A minibinder against a bacterial PadR family transcriptional regulator

Target, the PadR family regulator: MLEVHMPADALPKLTPEQAEMLVLSVLAEGPSYGYAISKSVAARSGGMFSMGPAKLYPMLARLEKQGLISPSWEVVRAEGAGEGSTGRRRKWYTLSDRGRHRLGQHVAAHRRFTSLIDSFIAPREGLPA

Starting binder: MPELSDDELEARVDELLARAERGDPSVVRELSRLFDRQLDTEERWDRPIEAYAIVLERFGAEA

Every structure and effect on binding described here was predicted by computation, and none was measured.

The first trial applied Asp36→Tyr + Arg47→Tyr to the starting design, the initial reference. Asp36, in the binder's second helix, lay against target Ala54 and hydrogen-bonded to its backbone, while Arg47, in the third helix, had no steady target contact. Compared with the reference, the variant was predicted to bind more weakly. It could not be placed reliably on the target. A bulky ring may have been unable to reproduce aspartate's short hydrogen bond, although the mutations were not tested separately.

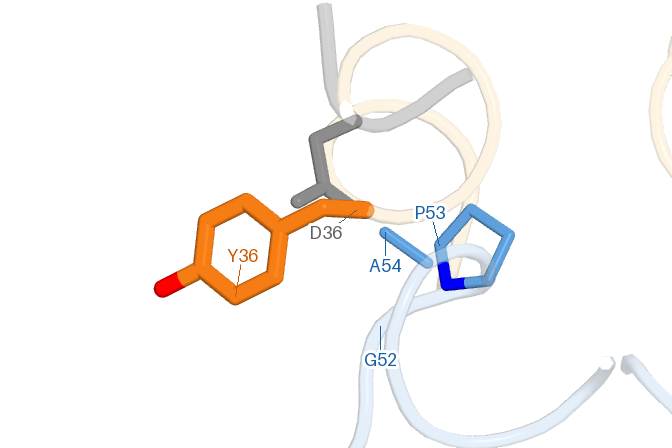
Asp36→Tyr, overlaid on the reference pose, with the old side chain gray, the new one orange, and target Gly52, Pro53 and Ala54 blue. Each close-up shows one of several predicted models, with close polar atoms joined by dashes; the text goes by what most predictions agree on, which may be fewer bonds.

The second trial combined Phe35→Ile + Arg47→Tyr. Phe35, in the binder's second helix, rested on target Pro53, and Arg47 again had no regular partner. With these mutations, binding was expected to go down. The binder's placement became uncertain. Aromatic rings stack well on proline, and branched isoleucine may have fitted less well, but Arg47→Tyr could also have contributed.

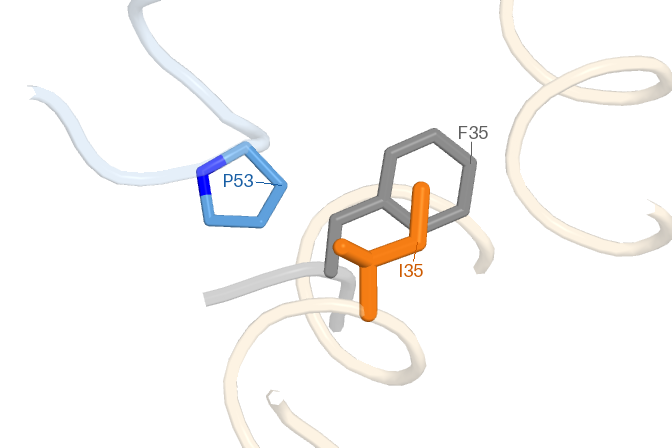
Phe35→Ile beside target Pro53.

The third trial was Glu42→Pro, early in the binder's third helix. Glu42 lay against target Tyr33, Tyr35 and Arg90, with a hydrogen bond to Tyr33 and a salt bridge to Arg90. The predicted effect on binding was negative. No dependable structure of the complex emerged. Proline's side chain can make neither polar interaction, and this design may have relied on them.

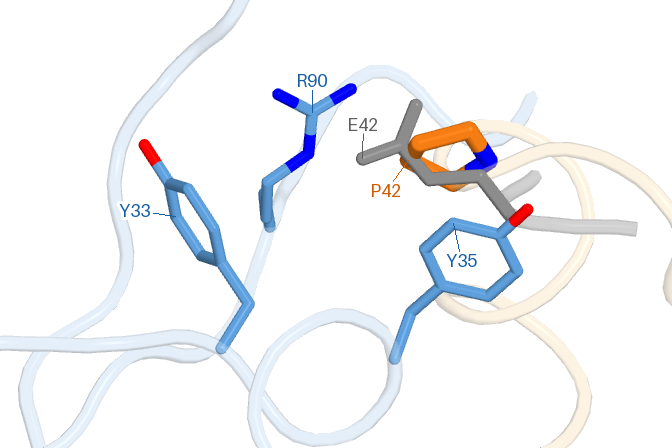
Glu42→Pro with target Tyr33, Tyr35 and Arg90.

The fourth trial, Phe35→Leu, replaced the ring that met target Pro53. Applied to the reference, it disfavored binding in the model. The new contacts could not be assigned with confidence. Since leucine is also hydrophobic, the result suggested that phenylalanine's size or flat face mattered.

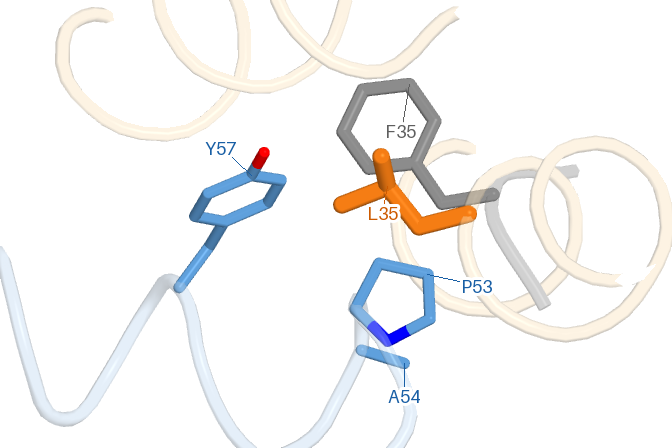
Phe35→Leu, overlaid on the reference pose, with target Pro53, Ala54 and Tyr57.

The fifth trial, Glu42→Gln, put a neutral amide in place of the carboxylate that engaged target Tyr33 and Arg90. According to the model, this likely diminished binding. The bound arrangement was left in doubt. Glutamine keeps glutamate's length and can still form hydrogen bonds, so the missing charge opposite Arg90 was a plausible cause.

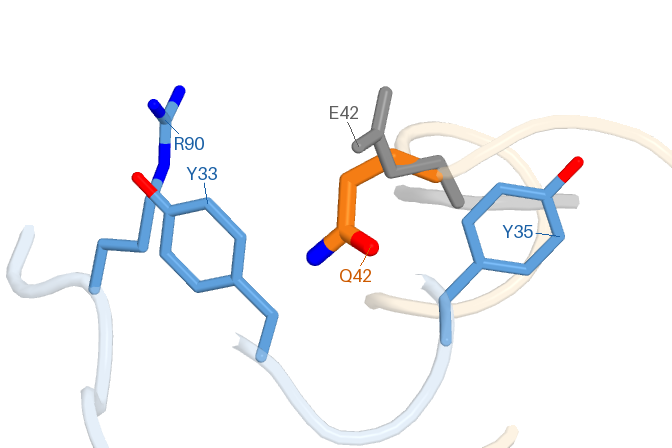
Glu42→Gln with target Tyr33, Tyr35 and Arg90.

The sixth trial, Asp36→Glu, lengthened the side chain that hydrogen-bonded to the backbone of target Ala54. The computed verdict was a loss. Again the binder had no well-defined position. With the charge preserved, the likely difficulty was geometric: an extra methylene can carry a carboxylate past a fixed backbone partner.

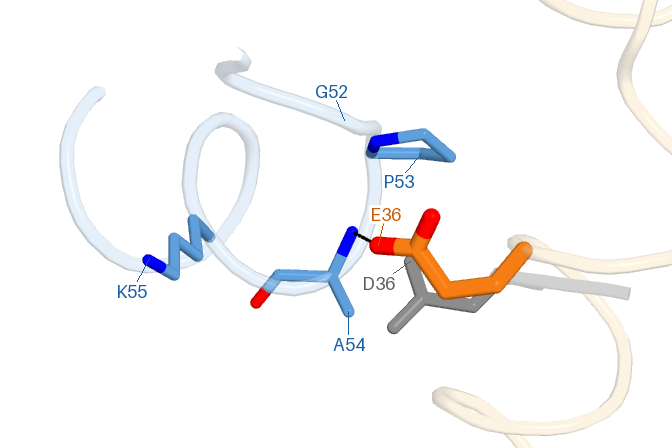
Asp36→Glu with target Gly52, Pro53, Ala54 and Lys55.

The seventh trial was Ser32→Gly, at a position in the binder's second helix that only grazed target Ala54. Set against the reference, the variant was predicted to bind more tightly, and it became the new reference. Gly32 touched Ala54 just as lightly, so the contacts did not explain the gain.

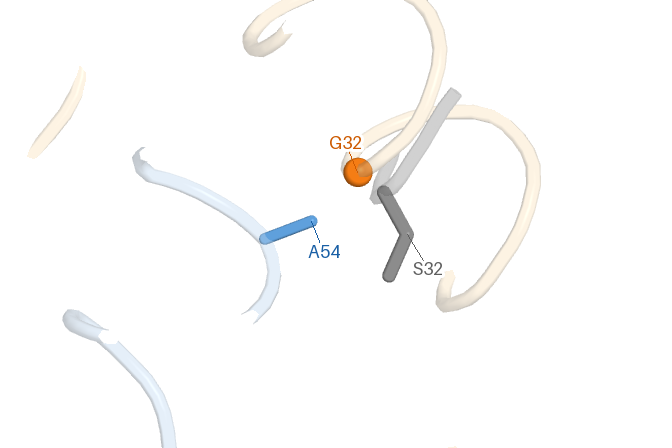
Ser32→Gly beside target Ala54.

The eighth trial repeated Glu42→Pro, now alongside Gly32. Glu42 still bonded to target Tyr33 and Arg90 and lay against Tyr35. With proline in its place, binding was expected to fall sharply. The complex could not be modelled with confidence, suggesting that Gly32 had not relieved the dependence on the glutamate's contacts.

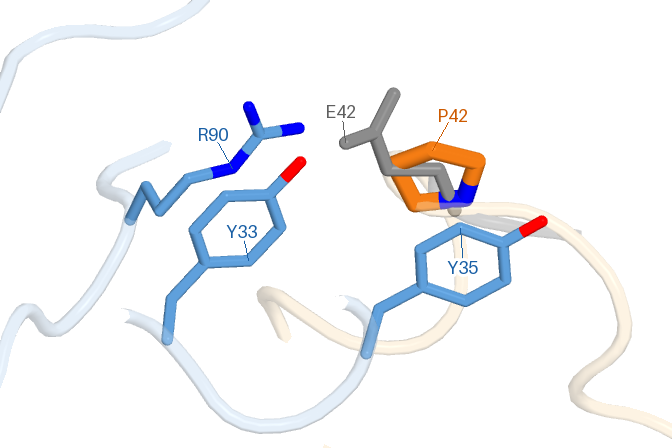
Glu42→Pro near target Tyr33, Tyr35 and Arg90.

The ninth trial was Glu42→Trp + Trp45→Phe. Besides replacing the partner of target Arg90, it altered a third-helix tryptophan that nestled among target Gly34, Tyr35, Ser38, Gly52, Pro53, Leu56 and Tyr57, with a backbone hydrogen bond to Tyr57. The modelled effect on binding was strongly negative. No trustworthy placement was found. Phenylalanine may have underfilled the space occupied by the indole, but the acid at position 42 was removed at the same time.

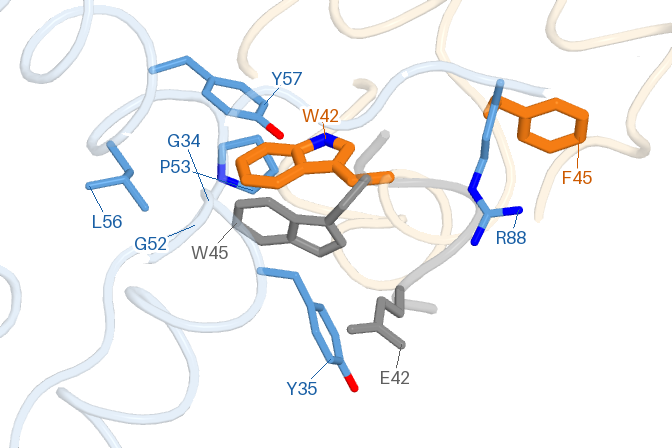
Glu42→Trp + Trp45→Phe, overlaid on the reference pose, with target Gly34, Tyr35, Gly52, Pro53, Leu56, Tyr57 and Arg88.

The tenth trial, Leu56→Met, changed a residue farther along the binder's third helix that sat against target Pro58. Introduced into the reference, it was predicted to disfavor binding. Met56 merely brushed target Ala61, although binder Pro48 gained contact with target Tyr57. Compact, branched leucine probably suited the proline surface better than flexible methionine did.

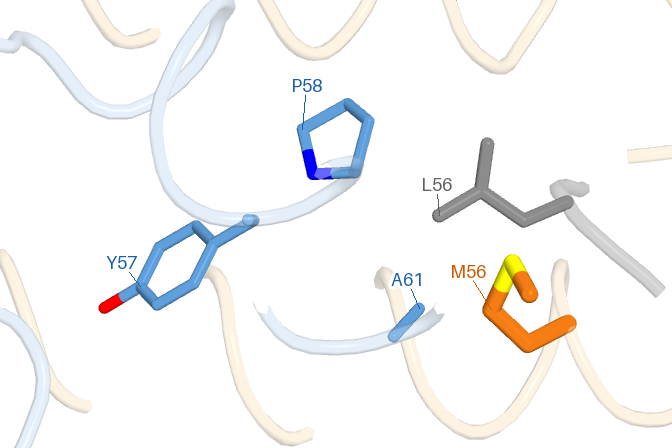
Binder Leu56→Met with target Tyr57, Pro58 and Ala61.

The eleventh trial returned to Phe35→Leu, removing the ring on target Pro53 from the design carrying Gly32. The model indicated that this likely diminished binding greatly. The variant's contacts were too uncertain to describe. Leucine had now fallen short in two backgrounds, strengthening the inference that this surface preferred an aromatic partner.

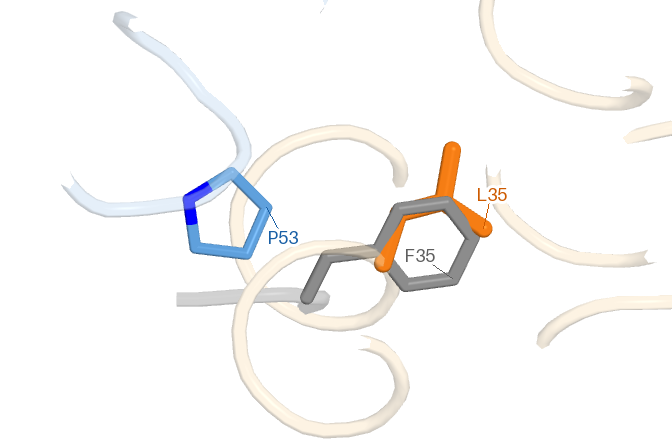
Phe35→Leu, overlaid on the reference pose, beside target Pro53.

The twelfth trial was Ala61→Val in the binder's C-terminal tail, where alanine had scarcely reached target Pro58. The predicted verdict was a gain, and Val61 joined the reference. Valine lay against target Arg62. Its additional methyl groups may have found nonpolar surface there, since arginine carries a hydrocarbon stem beneath its charged tip.

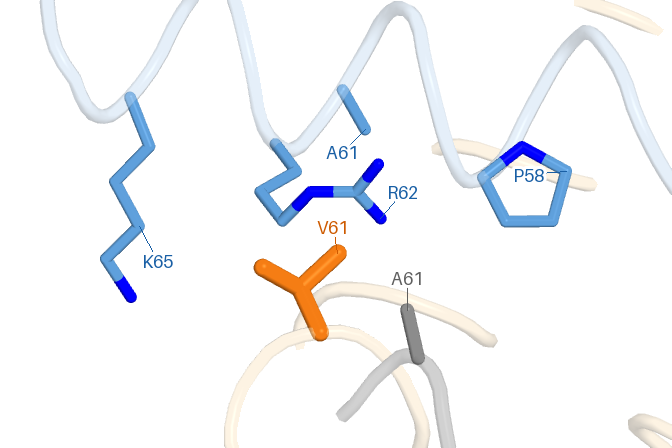
Binder Ala61→Val with target Pro58, Ala61, Arg62 and Lys65.

The thirteenth trial paired Pro48→Tyr + Ala53→Gly in the binder's third helix. Neither original residue touched the target consistently. Relative to the reference, the variant was computed to bind more tightly, and both mutations were carried forward. The new residues also lacked steady contacts, but binder Leu56 now reached target Tyr57. Removing a proline from within the helix may have adjusted its shape, though the gain could not be assigned to either mutation alone.

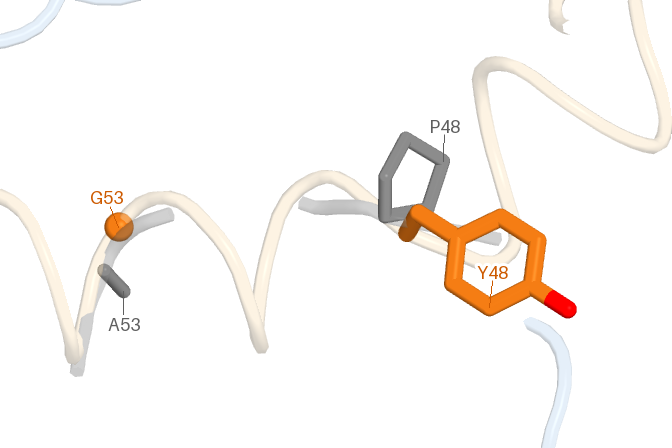
Pro48→Tyr + Ala53→Gly, with no target residue close enough to be drawn.

The fourteenth trial, Glu42→Tyr, put a phenol where the acid had met target Tyr33, Tyr35 and Arg90. With this mutation, predicted binding dropped steeply. Tyr42 kept the same neighbors, hydrogen-bonded to Arg90 and made a backbone hydrogen bond to Tyr35, but the salt bridge and the bond to Tyr33 were gone. Binder Ile49 and Tyr52 gained contact with target Pro53. Binder Trp45 added a hydrogen bond to target Tyr57 but parted from target Gly52 and Leu56, and binder Glu43 left target Arg88. The new interactions apparently did not repay the lost charge pair and the altered seating of the tryptophan.

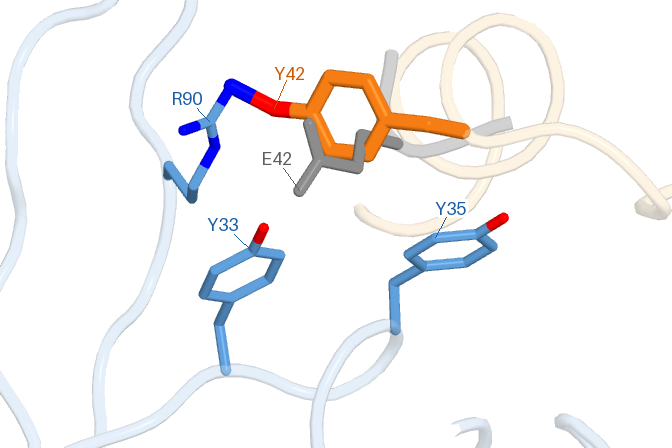
Glu42→Tyr with target Tyr33, Tyr35 and Arg90.

The fifteenth trial, Leu56→Arg, replaced the binder leucine lying across target Tyr57 and Pro58. Its computed effect on binding was strongly negative. The binder could no longer be positioned reliably. A long, charged side chain probably suited this nonpolar patch poorly, and nearby target Arg62 and Lys65 may have repelled it.

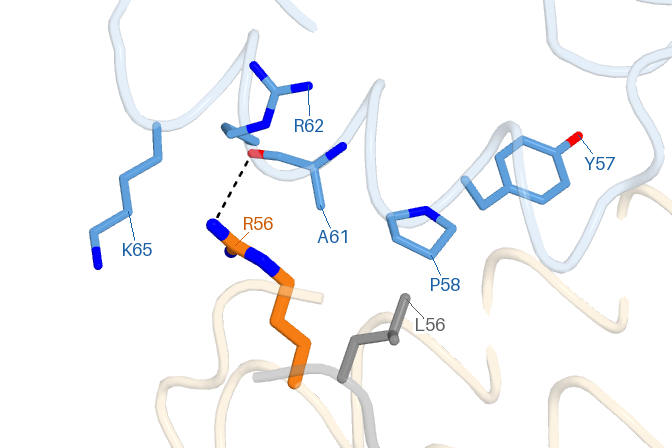
Binder Leu56→Arg with target Tyr57, Pro58, Ala61, Arg62 and Lys65.

The sixteenth trial was Tyr52→Ser + Glu62→Asn. Tyr52, in the binder's third helix, covered target Ala54 and Tyr57, while Glu62 in the tail had no lasting contact. Applied to the reference, the pair was predicted to disfavor binding heavily. Ser52 touched only Tyr57, and Asn62 found no steady partner. Binder Trp45 lost its packing and backbone hydrogen bond with target Tyr57, and binder Leu56 lost target Pro58. The ring at position 52 may therefore have supported its neighbors, although a contribution from Asn62 could not be excluded.

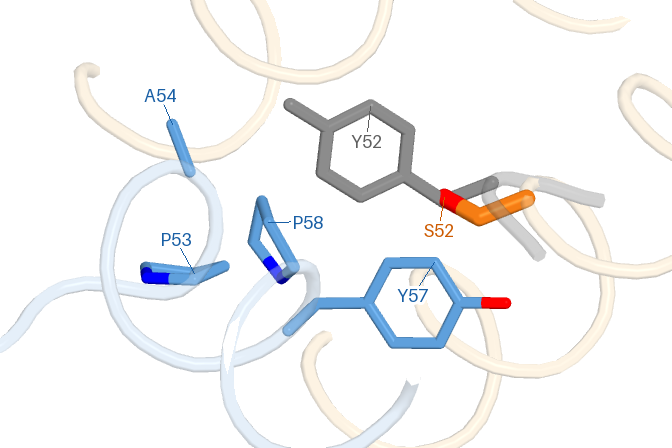
Tyr52→Ser with target Pro53, Ala54, Tyr57 and Pro58.

The seventeenth trial, Glu42→Asp + Glu62→Ile, shortened the acid that met target Tyr33, Tyr35 and Arg90 and made the unengaged tail residue hydrophobic. By the model's account, this likely enhanced binding, and both mutations entered the reference. Asp42 no longer packed against Tyr33 but kept the hydrogen bond to it, the contact with Tyr35 and the salt bridge to Arg90. Ile62 settled on target Pro58 and Ala61.

Elsewhere, binder Asp40 gained a backbone hydrogen bond to target Tyr35, and binder Tyr52 and Ala63 reached target Pro53 and Lys65, respectively. Binder Asp36 gave up its packing on target Ala54, and binder Trp45 lost target Gly52 and its backbone bond to target Tyr57. A hydrophobic foothold for the tail and a closer approach around the shorter acid were both plausible explanations, and neither was isolated.

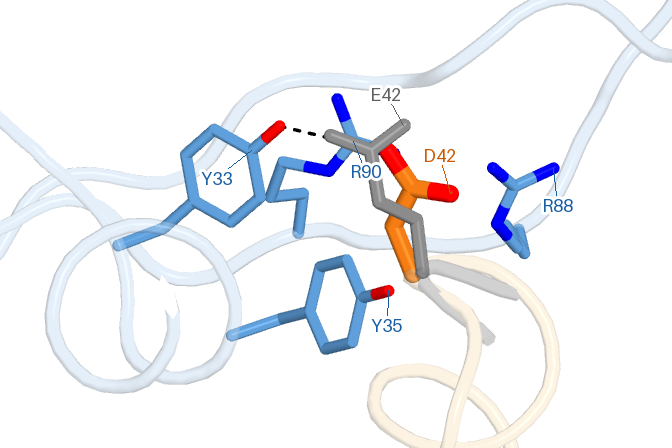
Glu42→Asp with target Tyr33, Tyr35, Arg88 and Arg90.

The eighteenth trial was Val27→Thr + Asp42→Pro. Val27, in the binder's second helix, had no steady target contact, whereas Asp42 engaged target Tyr33, Tyr35 and Arg90. The predicted verdict was roughly neutral, and the reference was retained. Pro42 touched only Tyr35. Target Arg88 lost its contact with binder Glu43 and its salt bridge with binder Asp46, and instead lay against the like-charged binder Arg47. Proline is often tolerated near the start of a helix, and the interface, now extended by the tail, may have depended less on an acid here than before. An effect of Thr27 also remained possible.

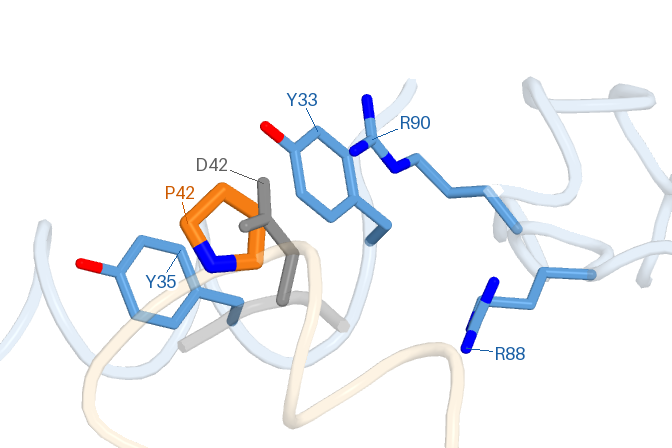
Asp42→Pro with target Tyr33, Tyr35, Arg88 and Arg90.

The best design overall came from the seventeenth trial and carried Ser32→Gly + Glu42→Asp + Pro48→Tyr + Ala53→Gly + Ala61→Val + Glu62→Ile. It was predicted to bind far better than the starting design, and its interface was modelled with confidence.

Final binder: MPELSDDELEARVDELLARAERGDPSVVRELGRLFDRQLDTDERWDRYIEAYGIVLERFGVIA

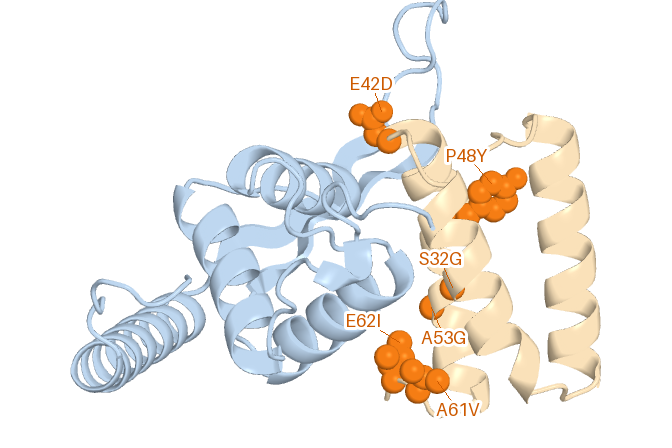
The whole final complex, with the target pale blue, the binder pale orange and the side chains that differ from the start as orange spheres.

Taken together, the predictions favored a binder that covered the target's surface from Pro53 to Pro58 with aromatic and hydrophobic side chains. Binder Phe35 met target Pro53, binder Trp45 fitted among target Gly34, Tyr35, Ser38, Pro53 and Leu56, and binder Ile49, Tyr52 and Leu56 gathered around target Tyr57. Branched hydrophobic residues at binder positions 61 and 62 extended this coverage along the target helix. Glycine at 32 and the pairing of Tyr48 with Gly53 were also favored, perhaps through indirect effects on fit.

The preferred polar partners were acidic. A short aspartate at binder position 36 reached the backbone of target Ala54, while binder Asp42, Asp46 and Glu50 faced the target's run of Arg88, Arg89 and Arg90. The roles of Asp46, Ile49 and Glu50 rested on modelled contacts alone, since they were never varied. The predictions argued against an aliphatic residue at 35, a longer side chain at 36, glutamine or tyrosine at 42, and methionine or arginine at 56. Paired mutations also cautioned against shrinking Trp45 or Tyr52. An acid was the safest choice at 42, where proline was tolerated only in the most developed design, together with Thr27.